Scientist: The target is an MJ1316 RNA cyclic group end recognition domain-containing protein from the TACK group: MGKGRVAEIISEMLYKPGERPEDYEIIFISRDERGNTEVVRGDEIRALHDRIIVRGREIPHHRIVEIRRRGIVLWKK

The starting antibody Fv is: VH: EVQLVESGGGLVQPGGSLRLSCAASGFTFSRNEMHWVRQAPGKGLEWVASIFPDGGLTYYADSVKGRFTISADTSKNTAYLQMNSLRAEDTAVYYCARGPWVGKVGFDYWGQGTLVTVSS VL: DIQMTQSPSSLSASVGDRVTITCRASQSVIIMLAWYQQKPGKAPKLLIYSATSLYSGVPSRFSGSRSGTDFTLTISSLQPEDFATYYCQQNMSMPLTFGQGTKVEIK

Predicted starting complex, target first:
Amino acid sequence: MGKGRVAEIISEMLYKPGERPEDYEIIFISRDERGNTEVVRGDEIRALHDRIIVRGREIPHHRIVEIRRRGIVLWKK
Amino acid sequence: EVQLVESGGGLVQPGGSLRLSCAASGFTFSRNEMHWVRQAPGKGLEWVASIFPDGGLTYYADSVKGRFTISADTSKNTAYLQMNSLRAEDTAVYYCARGPWVGKVGFDYWGQGTLVTVSS
Amino acid sequence: DIQMTQSPSSLSASVGDRVTITCRASQSVIIMLAWYQQKPGKAPKLLIYSATSLYSGVPSRFSGSRSGTDFTLTISSLQPEDFATYYCQQNMSMPLTFGQGTKVEIK
């Protein structure tokens, strides 16, 4: 399932020894009225069950549309 | 050297209030998740509350929701647990703990705990 | 809520024994699991982080492993200072939960 794959990537990015969260980009849909995307580096987030915490906001995994590592797309909706 | 020191425990009657403090040193407090974990006499560990550095997001165990408030004062490098409407089942040693951190899921530093006794 | 079920609840062992403690998560926690050691009157100490990684300063006789939702703490050759209570803890979702603990006693 897409939620399971996103959760797996984020958990390993943040918490598997040897990974560098700063090498990752997480692209998600913003809540603004225009539906714009935001990009954050992996070292700017915290993981929860079915969401991430970004700058004090909870972002559900289903709003994540792409994950890159060193510029290479790892996962895309 | 990372240290966490809890204080503010004591004896209180049911319905009373206490505020616990967790003074931190040796790290940047505002960049770390902080947690309260309690242990009733002879029992296991129970998570109570968490505060995240981003925006001060807070989370609570259902058993304490609405009665306890976790907060932090970054200028004093201190986290707090305000405990209201205390009940006998809140009797425990209360620990504060730090973590997780990038690359490390786990609470890597714990205070030595402060005892809260709720009794008539 | 994710429940963490430890087994056994207690065990008796001799110095030099291999000790295995298991912890099962009711839902996937991926690698978001830690093991702690606690001695009477003391705060818990982190042993294993991120399911399988040895925390700094912890003796190499301790190891953690994962198979799906089953997690194992192993002490390869039990030492006198290892008699304590051990807890697993998931950090995948709120509420954060601990196993009920495993007390390791001298046989």

Where does it sit?

Colleague: Across a helical face carrying S11 and Y15, strands carrying R46, L48, I53 and E58, and a loop with H49. Unprefixed residues are the target's; H: and L: mark the heavy and light chains, each numbered sequentially. Nothing here has been made or assayed, so every structure and outcome is a prediction.

Scientist: H:P100 rests on Y15, and L:Q27 grazes H49. Would ordering H:P100Y with L:Q27H give me a better binder?

Colleague: No, a worse one is predicted, with no reliable placement on the target. Losing proline's rigidity may unsettle CDR-H3, but either swap could be responsible.

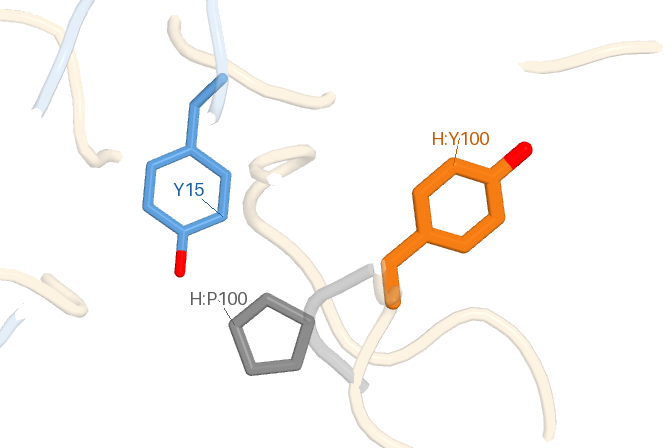
H:P100Y near Y15, overlaid on the earlier pose, with the old side chain gray, the new orange and the target blue. Throughout, dashed lines are the polar contacts of just the one model drawn; some don't hold up in repeat predictions, and the text doesn't count them.

Scientist: H:G55 skims G56, and H:G103 hydrogen-bonds to L14, backbone to backbone. L:I30 touches A7, E8 and S11, while L:I31 touches E12, Y15 and K16. Would H:G55D, H:G103I, L:I30T and L:I31V together outcompete the parent sequence?

Colleague: No, the variant is predicted to lose, and its pose is uncertain. Smaller side chains may cover the helix poorly, and replacing glycines may strain the loops.

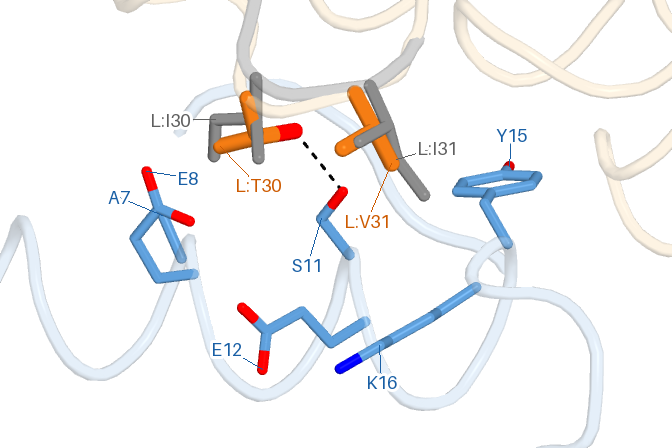
L:I30T and L:I31V beside A7, E8, S11, E12, Y15 and K16.

Scientist: H:V102 leans on P21. Does H:V102T, with H:G103A at the L14 contact, give the target a stronger partner?

Colleague: A weaker one, as modelled, with no dependable pose. Both trials replacing H:G103 fare worse, so this turn may need glycine, though neither isolates it.

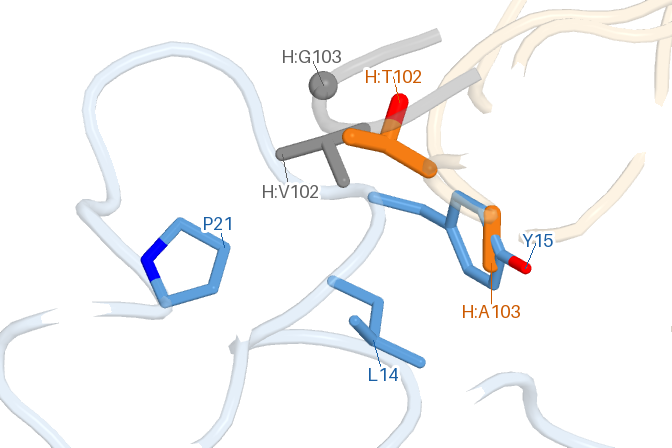
H:G103A and H:V102T overlaid on the earlier pose near L14, Y15 and P21.

Scientist: H:L57 touches I53, and L:S50 hydrogen-bonds to the Y15 backbone. Does H:L57I with L:S50D retain less affinity?

Colleague: Yes, less is expected, and the placement is doubtful. Aspartate cannot donate a hydrogen bond as serine can, which may matter.

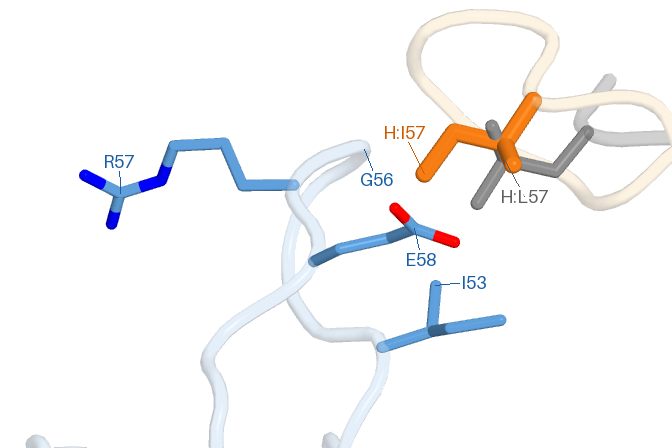
H:L57I beside I53, G56, R57 and E58.

Scientist: H:Y59 touches L48 and hydrogen-bonds to E58. Tell me if H:Y59F, with H:L57K at the I53 contact, compromises binding.

Colleague: No, predicted binding is about the same, and the parent sequence stays. H:F59 keeps L48 but loses the hydrogen bond, while H:K57 trades I53 for a salt bridge to E58. One link to E58 may replace the other.

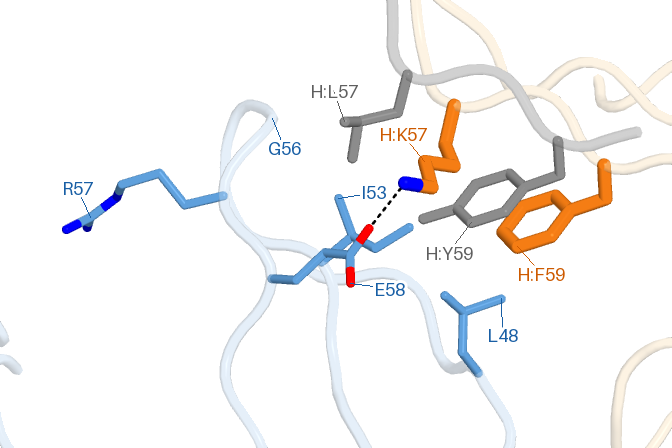
H:L57K and H:Y59F near L48, I53 and E58.

Scientist: H:F52 lies against R46 and I53. Does H:F52Q, with L:S50T at the Y15 backbone, retain, exceed or fall short of the parent sequence's binding?

Colleague: It is predicted to fall short, without a trustworthy pose. Glutamine probably substitutes poorly for a flat ring against arginine, though threonine's extra methyl could also interfere.

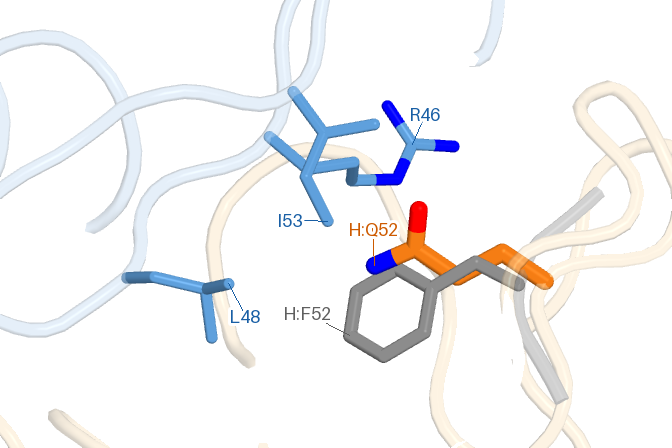
H:F52Q overlaid on the earlier pose near R46, L48 and I53.

Scientist: L:M32 covers S11 and Y15, beside the helix contacts of L:I30 and L:I31. Would L:I30L, L:I31L and L:M32Q, plus H:L57Y by I53, make a better binder?

Colleague: A worse one, by prediction, with no clear placement. The helix may want particular shapes as well as nonpolar surface, but four swaps blur the cause.

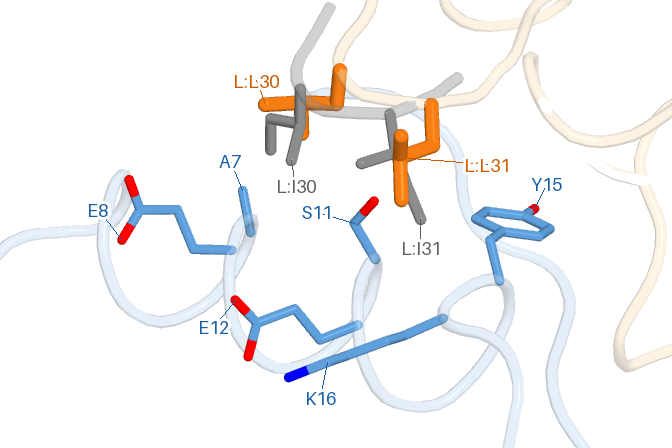
L:I30L and L:I31L beside A7, E8, S11, E12, Y15 and K16.

Scientist: L:S28 has no steady contact. L:M92 touches H49 and shares a backbone hydrogen bond with it. Would L:S28N with L:M92G outcompete the parent sequence?

Colleague: Yes, it is predicted to, and it becomes the parent sequence. L:G92 keeps that bond, and the L:N28 backbone adds another to H49. The pose shifts: H:D54 bonds to G56, H:V102 reaches D43 and L:M32 reaches A47, while H:Y59 leaves L48, H:P100 leaves Y15 and H:G103 releases L14. Removing methionine's bulk may permit this reseating.

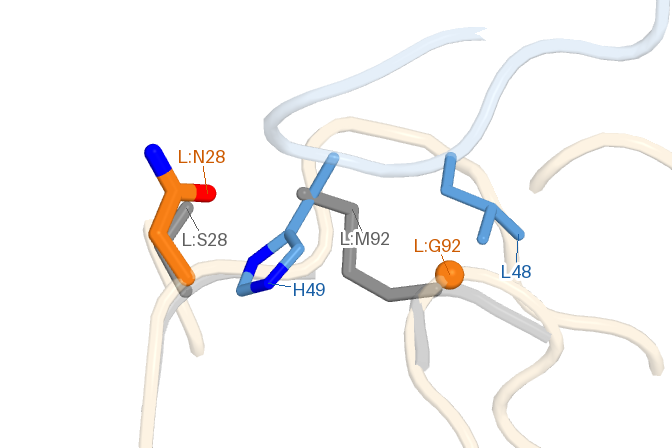
L:M92G and L:S28N near L48 and H49, with the old binder overlaid on the new pose.

Scientist: H:V105 touches Y15, and L:G92 holds H49 through its backbone. Does H:V105D with L:G92I make a stronger partner?

Colleague: A weaker one is predicted. H:D105 still touches Y15, and L:I92 keeps the bond while contacting L48 and H49. However, L:N28 loses its H49 bond and H:D54 its G56 bond, perhaps because isoleucine displaces the binder.

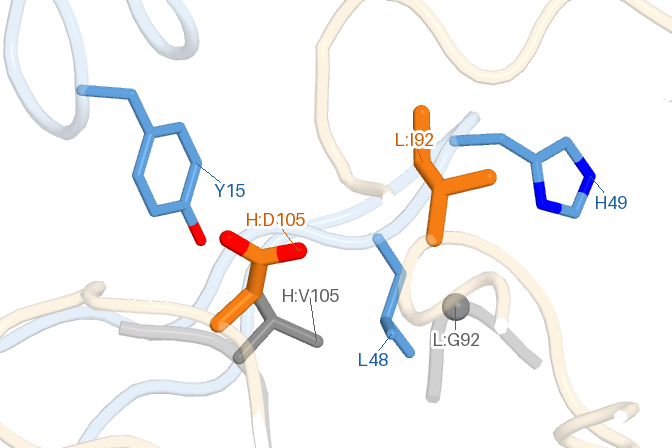
L:G92I and H:V105D with Y15, L48 and H49.

Scientist: H:E33 forms a salt bridge with R46. Does H:E33Q, with L:G92P at the H49 bond, retain less affinity?

Colleague: Yes, the computed affinity drops. Neutral H:Q33 only brushes R46, and L:P92, lacking a backbone NH, touches L48 without bonding to H49. The pose shifts and recovers some starting contacts, which apparently cannot offset those losses.

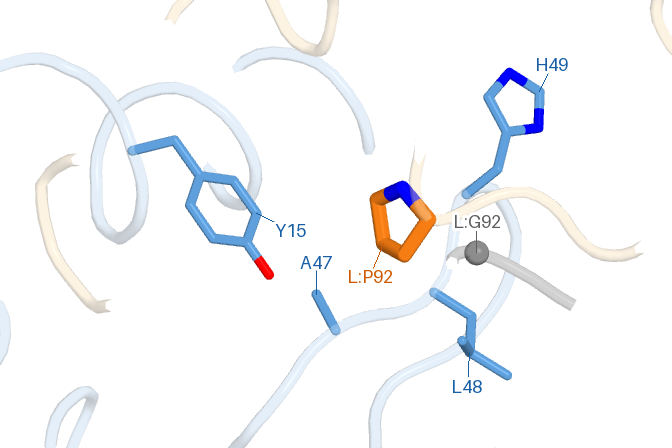
L:G92P near Y15, A47, L48 and H49.

Scientist: The L:N91 backbone hydrogen-bonds to R46. Tell me if L:N91L, with H:V105D at the Y15 contact, compromises binding.

Colleague: It doesn't; predicted binding strengthens greatly, making this the parent sequence. L:L91 keeps the backbone bond, H:D105 adds a hydrogen bond to Y15, and H:P100 meets R46. Aspartate suits a tyrosine hydroxyl, but the same swap lost alongside L:G92I, so its benefit, if any, seems to depend on context.

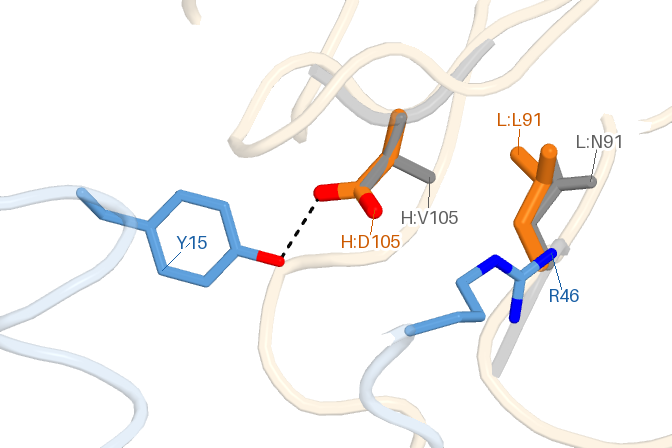
L:N91L and H:V105D with Y15 and R46.

Scientist: H:F52 still covers R46 and I53, and H:L57 now touches G56. Does H:F52L with H:L57V retain, exceed or fall short of the parent sequence's binding?

Colleague: It falls far short in the prediction. H:V57 keeps G56, but H:L52 holds only I53. That suggests R46 wants the aromatic face, consistent with the glutamine trial.

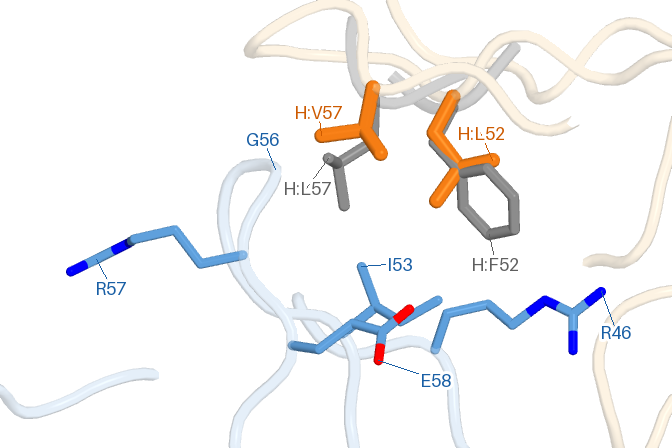
H:L57V and H:F52L near R46, I53, G56 and E58.

Scientist: H:Y59 touches I53 and hydrogen-bonds to E58. Would ordering H:Y59R, with L:G92S at the H49 bond, give me a better binder?

Colleague: No, a far worse one is predicted. H:R59 forms a salt bridge with E58 but leaves I53, and L:S92 keeps its bond. Meanwhile H:F52 loses R46, and L:N28 and L:I30 lose H49. Either the missing ring or crowding at L:92 could explain it.

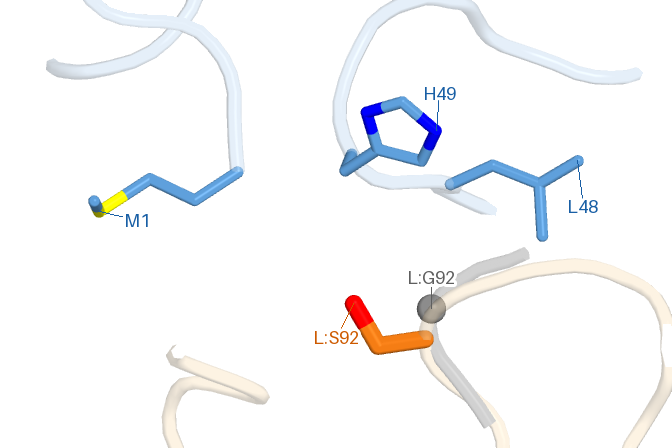
L:G92S near M1, L48 and H49.

Scientist: L:N28 bonds to H49, and L:S93 grazes L48 and H49. Would L:N28L with L:S93N outcompete the parent sequence?

Colleague: No, it is expected to lose. Yet L:L28 keeps the backbone bond, and L:N93 adds hydrogen bonds to H49 and R51. The contacts don't explain this result.

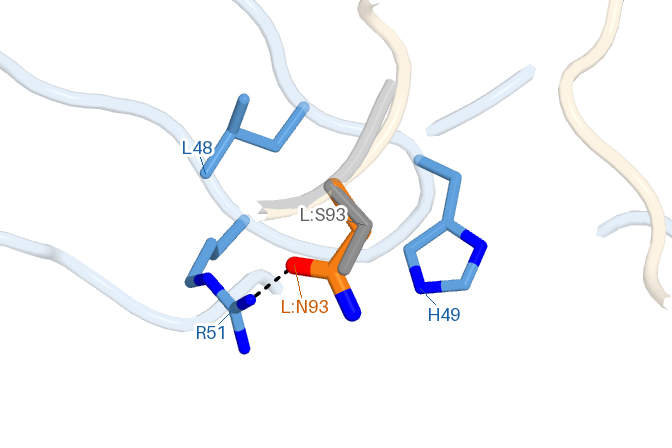
L:S93N with L48, H49 and R51.

Scientist: H:E33 pairs with R46 and H:V102 touches P21, while H:G99 and L:L33 make no steady contact. Do H:E33D, H:G99K, H:V102T and L:L33F give a stronger partner?

Colleague: Yes, a stronger one is predicted, and all four are kept. H:D33 preserves the salt bridge, H:T102 stays on P21, H:K99 skims Y15, and L:F33 stays off the target. H:D54 gains a salt bridge to R46, H:W101 reaches E44 and H:L57 regains I53, although H:P100 leaves R46 and the H:D105 and L:L91 hydrogen bonds disappear. A second carboxylate on R46 may explain the gain, but no single swap earns the credit.

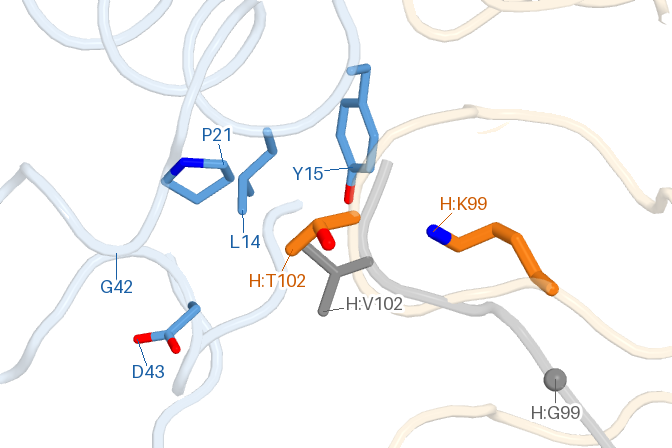
H:V102T and H:G99K near L14, Y15, P21, G42 and D43.

Scientist: Which design is best overall?

Colleague: That last variant, predicted to bind far better than the start, with a confidently modelled interface: VH: EVQLVESGGGLVQPGGSLRLSCAASGFTFSRNDMHWVRQAPGKGLEWVASIFPDGGLTYYADSVKGRFTISADTSKNTAYLQMNSLRAEDTAVYYCARKPWTGKDGFDYWGQGTLVTVSS VL: DIQMTQSPSSLSASVGDRVTITCRASQNVIIMFAWYQQKPGKAPKLLIYSATSLYSGVPSRFSGSRSGTDFTLTISSLQPEDFATYYCQQLGSMPLTFGQGTKVEIK

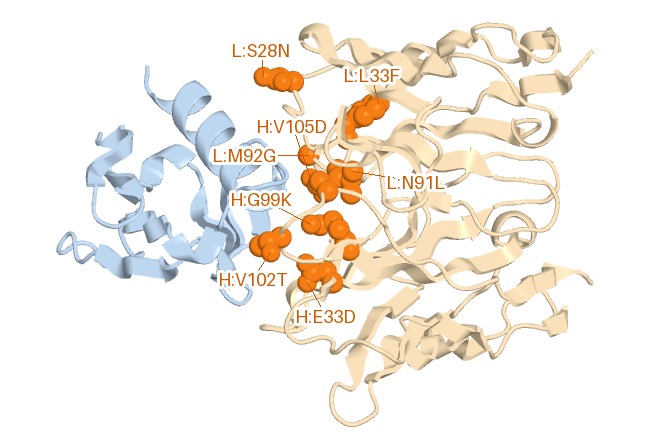
The final complex, with the target pale blue, the binder pale orange and side chains differing from the start as orange spheres.

Scientist: What does this target want from a binder?

Colleague: The predictions favor surrounding R46 with acids at H:33 and H:54 and aromatic rings at H:52 and H:101. The helix around S11 and Y15 suits nonpolar L:I30, L:I31 and L:M32, with L:S50 bonding to the Y15 backbone and H:D105 against its side chain. H49 is held by the backbones of L:N28 and L:G92, and E58 by H:Y59. Leucine at L:91 accompanies the large gain.

They disfavor neutralizing H:33, removing the ring at H:52 or H:59, reshaping the CDR-L1 helix contacts, and replacing glycine at H:103 or L:92. Every trial combines swaps, so each of these preferences is an inference.